A nanobody against the TrpR-like protein YerC/YecD

A phenylalanine sits at the end of a helix, with methionine and valine nearby and a border rich in lysine and arginine. This is our site on the bacterial TrpR-like protein YerC/YecD, and our binder is a nanobody. The structures and binding effects we discuss are computed, so treat them as plausible estimates rather than measurements.

Here is the target: MKKHRWMNDDTDELMLAMLQLKSLAEARAFFGDLLTEKEIRGAANRWKAAKMLDFGVGYRKIERVTGMSSATVSRIRRKMEEGLGGYRLMMGKLRQK

And here is the starting nanobody: QVQLVESGGGLVQAGGSLRLSCAASGSTISNQNLGWYRQAPGKQRELVAAIISLDDTIYADSVKGRFTLSRDNAKNTVYLQMNSLKPEDTAVYYCNVGGLGGYWGQGTQVTVSS

This is the structural model for those sequences.
Amino acid sequence: MKKHRWMNDDTDELMLAMLQLKSLAEARAFFGDLLTEKEIRGAANRWKAAKMLDFGVGYRKIERVTGMSSATVSRIRRKMEEGLGGYRLMMGKLRQK
Amino acid sequence: QVQLVESGGGLVQAGGSLRLSCAASGSTISNQNLGWYRQAPGKQRELVAAIISLDDTIYADSVKGRFTLSRDNAKNTVYLQMNSLKPEDTAVYYCNVGGLGGYWGQGTQVTVSS
């Protein structure tokens, strides 16, 4: 598996802590302490845009709904197609619920 | 295994109405992103309406104001109310759970005559 430049022991520890989250309340508390409001809203918007792209919603509508630039939407699409597979993986897991 | 069964399609005069239903089994739709798609002869399949977040319903511009997507969680069923139908709405309509990589019904034909 190819290692990205940002991957190290510290980021692994953070990811392992995230794996311990077991409820919405726990996730809200951890991310609320860990991240700024702007970071949380940005991540939520990226997740929303990824879901919209997966449904085939057009770029213009995605930009309107999320406030993102066309460049940002295009980058998310590229990550869904050519990235680490995280968007597709999580979408798949949620479909099984 | 998730299964989706569409019904309610048929032949209707322009200006008329139809209500499509999609009964789901094997998954609870209250927690899922939902959509209706359509495919007309010789055209690509297109999104008609979707619920992708708790507070948003997204409609294609061509159907906005005429179509209403809804769900009945108790019946595990998704609906598409189609009013003021036009010949351009003629297509096979597909129910979807979970997006393009998710689960699909087999489709129901809607034909709008002029």

Numbering is sequential along each chain, not an antibody scheme. Our phenylalanine is target F55, and binder N33, Y37, A50, I52 and L100 gather around it. CDR2 reaches toward target K48, K51 and K61, while CDR1 and CDR3 meet the target's tail, L94 to K97. Every mutation is in the binder, and each variant is built on the running best and compared with it.

We begin in CDR2 with S53->A, which is predicted to be strongly deleterious. The serine only grazes target K48, yet with alanine there is no reliable pose. The contacts do not explain so large a loss, though the hydroxyl may matter to the loop or its polar surroundings.

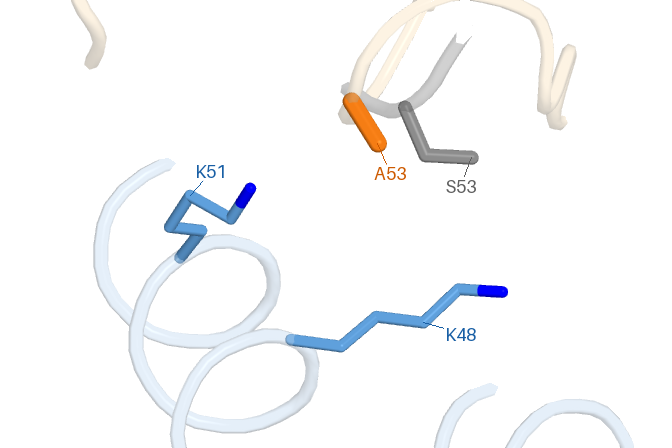
S53->A beside target K48 and K51, with the old side chain gray, the new one orange and target residues blue. In every panel, a dashed line is a polar contact in that particular model; the text goes by what most predictions agree on, which may be fewer bonds.

With A50->H, S53->G and I58->V together, predicted binding is greatly reduced. Binder A50 lies against target F55, and I58 against target M52 and K61, but the variant cannot be placed with confidence. Crowding, a looser loop or lost packing could each be responsible.

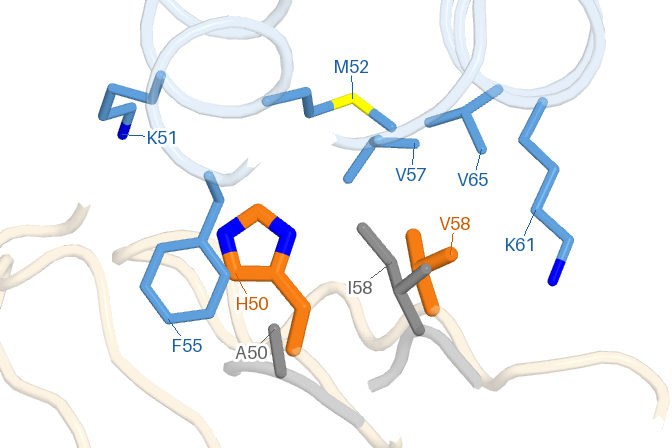
A50->H and I58->V near target M52, F55, V57 and K61.

The combination I52->A, D56->R and G98->A is computed to be highly unfavorable, again without a dependable pose. It trims an isoleucine that rests on target K51, M52 and F55, reverses a charge paired with target K48, and alters a glycine whose backbone bonds to target R95. We cannot divide the blame.

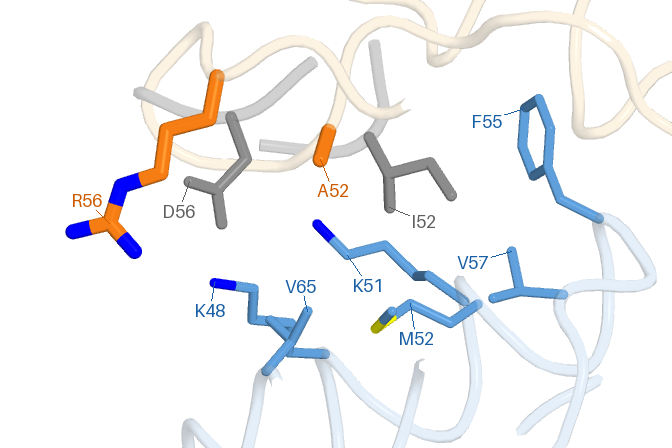
I52->A and D56->R near target K48, K51, M52 and F55, with the variant laid onto the earlier design's pose.

In CDR3, Y103->T is expected to hurt, and the pose becomes uncertain. The tyrosine forms a hydrogen bond with target Q96. Threonine also carries a hydroxyl, but probably lacks the reach.

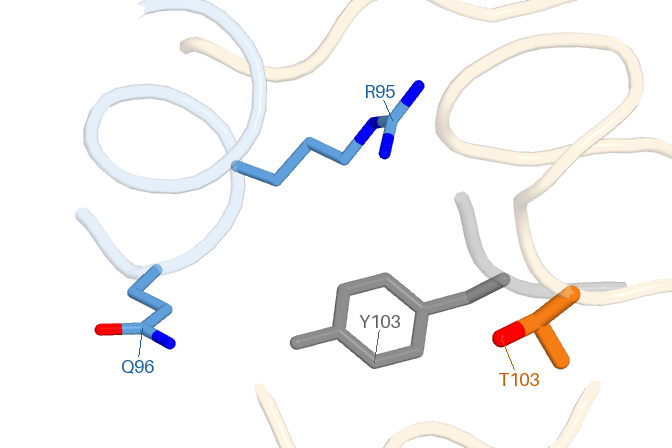
Y103->T with target R95 and Q96.

In CDR1, Q32->Y is expected to give a much weaker binder. The glutamine hydrogen-bonds to the backbone of target L94 and K97 and leans on R95. With tyrosine no convincing pose emerges, perhaps because a rigid ring cannot replace a flexible amide along that tail.

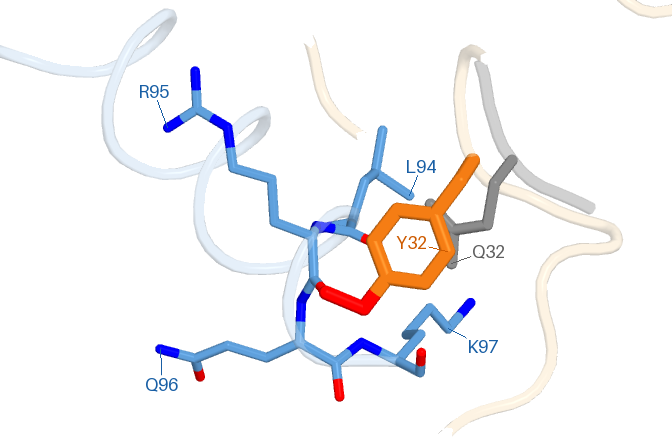
Q32->Y beside target L94, R95, Q96 and K97.

Now S53->N, and predicted binding is improved. Where serine hardly reaches the target, asparagine lies against target K48 and hydrogen-bonds to K51. Binder D56 also settles against K48, although binder I52 loses its backbone bond to K51. A compact, neutral hydrogen-bonding group seems to suit these lysines. We carry N53 into the running best.

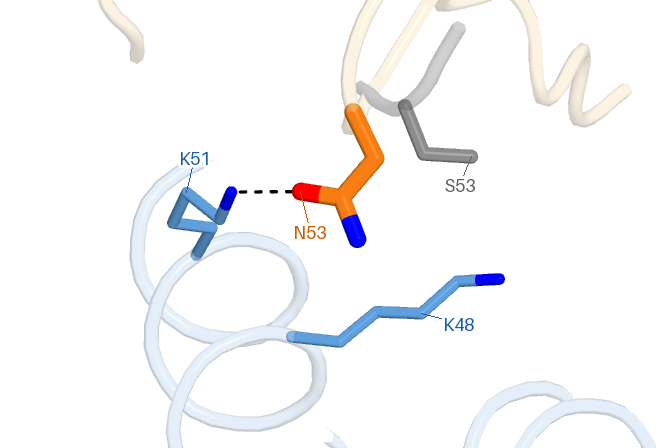
S53->N with target K48 and K51.

L34->Y is predicted to be neutral. Leucine and tyrosine both just brush target F55, so the ring appears to add little. We keep leucine.

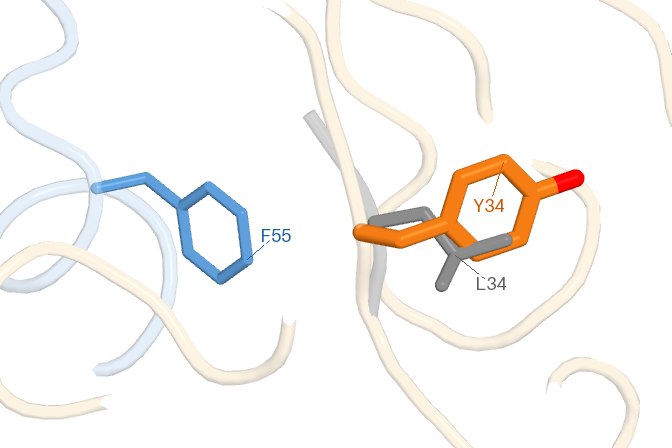
L34->Y near target F55.

Next door, N33->Y is computed to be unfavorable. Asparagine rests on target F55, and tyrosine extends that contact to target K51 and L94. Binder I52 regains its bond to K51, but binder L47 leaves target V57 and binder D56 no longer lies against K48. The ring may win its contacts by disturbing the fit elsewhere.

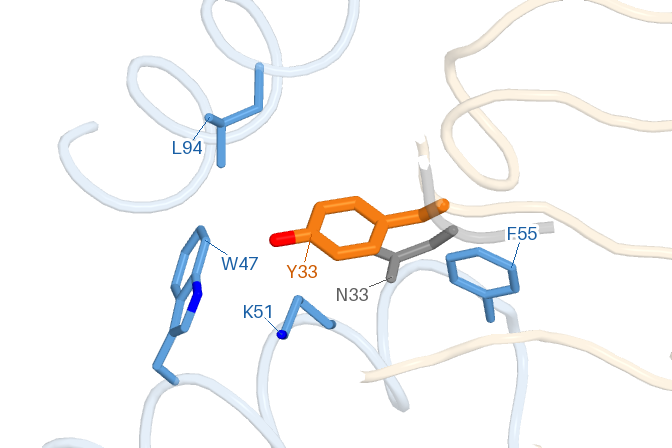
N33->Y among target W47, K51, F55 and L94.

With G98->E, predicted binding is reduced. The backbone bond to target R95 survives, and the glutamate lies along that arginine without forming a salt bridge. Meanwhile binder Q32 loses its bonds to target L94 and K97, and binder N53 slips off K48. Glycine may leave the room that the tail needs.

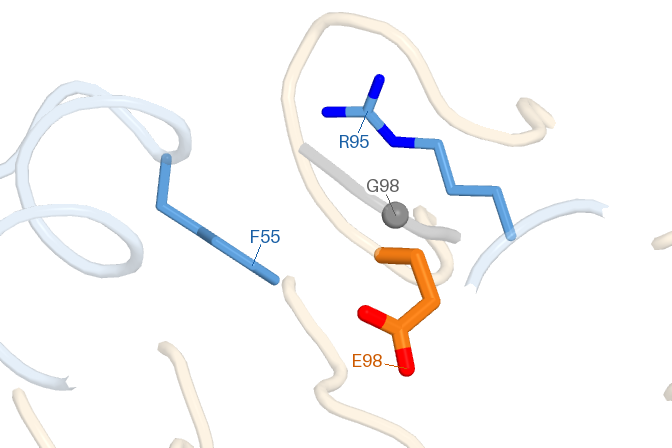
G98->E with target F55 and R95.

Taken together, N31->R, Y59->R and L100->S are predicted to be beneficial. Position 31 goes from grazing target K97 to having no lasting contact, and position 59 keeps its backbone bond to target K61. At 100, leucine's packing on target D54 and F55 gives way to serine's hydrogen bonds with target D54 and R88, and a backbone bond to D54 remains. Binder G101 gains a backbone bond to target R95, while binder A50 leaves F55. Serine looks a natural partner for this charged edge, but no variant isolates its effect. All three mutations enter the running best.

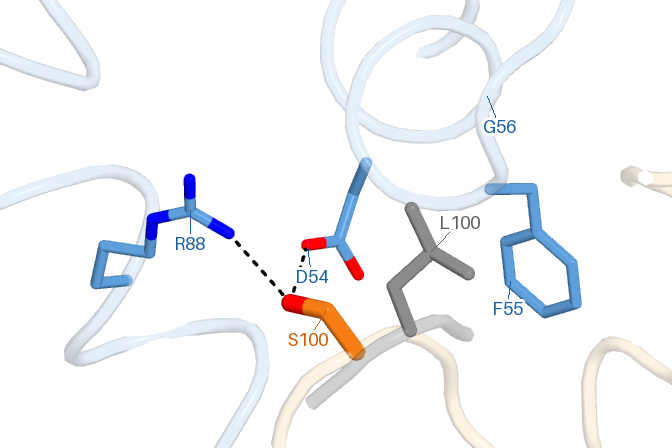
L100->S with target D54, F55, G56 and R88.

G99->I is expected to hurt badly. The glycine scarcely meets target D54 and F55, whereas isoleucine bonds to D54 backbone to backbone and presses on F55. However, binder G98 and G101 both lose their backbone bonds to target R95, and binder V97 takes up that arginine instead. The branched side chain apparently forces CDR3 into a different fit.

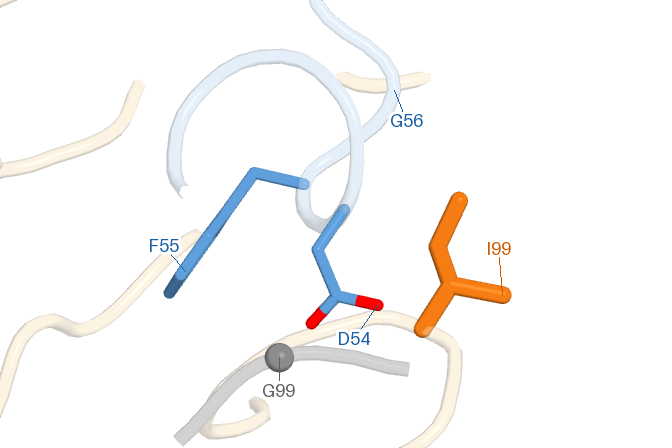
G99->I near target D54, F55 and G56, with the old binder laid onto the new pose.

N33->W is expected to make a weaker binder. Beyond target F55, tryptophan reaches K51, M91 and L94 and hydrogen-bonds to D54, and some new contacts appear elsewhere. But binder Q32 loses a bond to the target R95 backbone, binder S100 lets go of target R88, and binder L47 moves from target V57 to F55. As with tyrosine, a large ring seems to displace its neighbors.

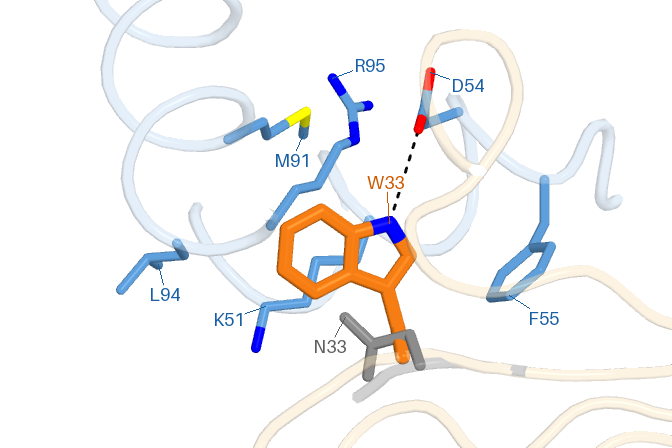
N33->W among target K51, D54, F55, M91, L94 and R95.

The set D56->E, G98->R and G99->L is predicted to be strongly deleterious. Glutamate preserves the salt bridge to target K48. Arginine trades the glycine's bond to target R95 for contacts with D54 and F55. Leucine, replacing a glycine that hardly makes contact, nestles against target M91, L94 and R95 and bonds through its backbone to D54 and R95. Binder G101 loses its bond to R95. We cannot single out one mutation, but the result fits the earlier costs of replacing either glycine.

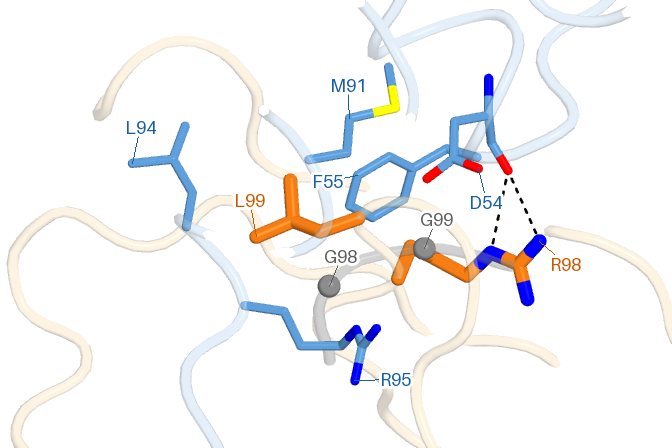
G98->R and G99->L near target D54, F55, M91, L94 and R95.

N33->D is computed to be favorable. Aspartate keeps asparagine's contact with target F55, and adds packing and a salt bridge with target K51, though binder S100 loses its bond to target R88. The likely advantage is a complementary charge with almost no change in size, which neither ring offers. D33 joins the running best.

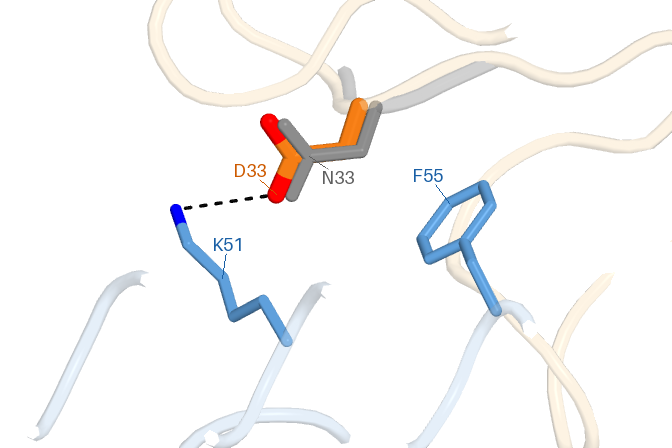
N33->D with target K51 and F55.

With D33->T, L34->W and D55->N, predicted binding is sharply reduced. Threonine keeps target F55 but gives up K51, and tryptophan, like leucine, only skims F55. Binder D55 pairs with target K48 in the running best, whereas asparagine finds no stable partner. Binder D56 takes over that salt bridge, and binder N53 comes away from K48. Removing negative charge beside the lysines is a plausible cause, although the mutations are not separated.

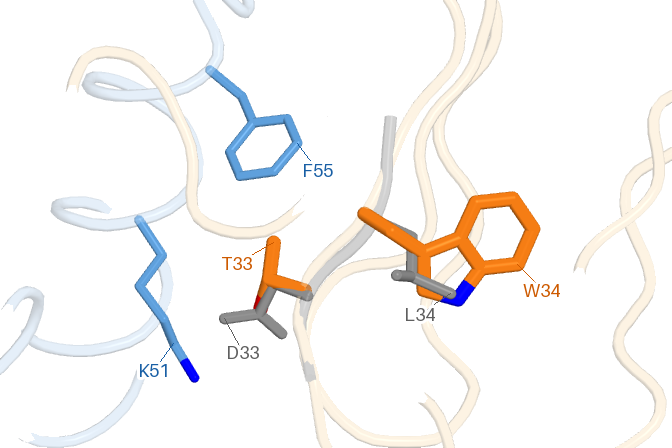
D33->T and L34->W with target K51 and F55.

N53->R is computed to be very unfavorable. Arginine still lies against target K48 but loses asparagine's hydrogen bond to K51, and the salt bridge to K48 passes from binder D55 to D56. A long, positive side chain is presumably unwelcome beside these lysines.

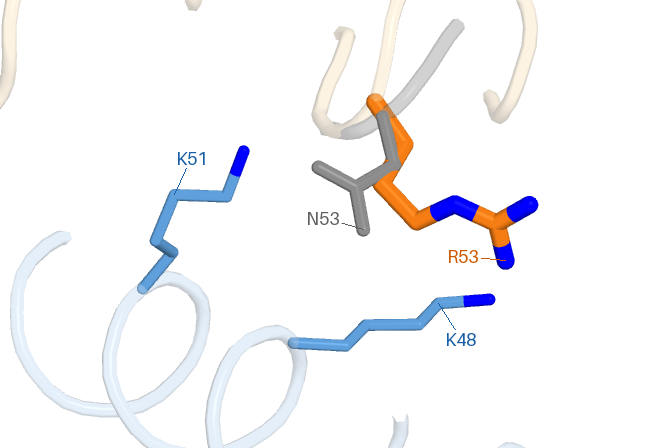
N53->R with target K48 and K51.

The overall best therefore carries N31->R, N33->D, S53->N, Y59->R and L100->S. It has a confidently modelled interface and is expected to be a much stronger binder than the start.

Its sequence is: QVQLVESGGGLVQAGGSLRLSCAASGSTISRQDLGWYRQAPGKQRELVAAIINLDDTIRADSVKGRFTLSRDNAKNTVYLQMNSLKPEDTAVYYCNVGGSGGYWGQGTQVTVSS

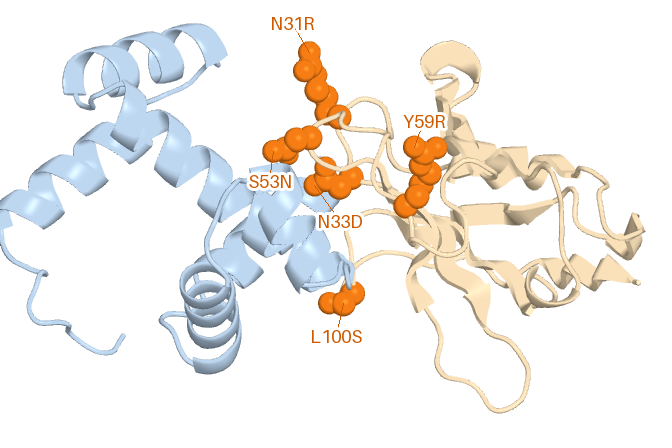
The whole final complex, with the target pale blue, the binder pale orange and side chains that differ from the start as orange spheres.

So what does this target want? The predictions favor a hydrophobic center, with binder Y37 and I52 on target F55, I52 and I58 on M52, and L47 and I58 on V57. Around it they favor compact acidic or polar groups facing positive charges: binder D33 at target K51, N53 at K48 and K51, D55 at K48, and D61 at K61 and R64. Binder Q32 offers an amide to the backbone of the target's tail, and tyrosine is preferred to threonine at binder 103. In CDR3, they favor glycines at 98 and 99, with the backbones of G98 and G101 holding target R95. Serine at 100 suits target D54, though its support comes only from a combined variant.

The predictions disfavor large rings at binder 32 and 33, alanine or arginine at 53, and bulky side chains at 98 and 99. On this surface, matching size and charge is expected to help more than simply adding contact.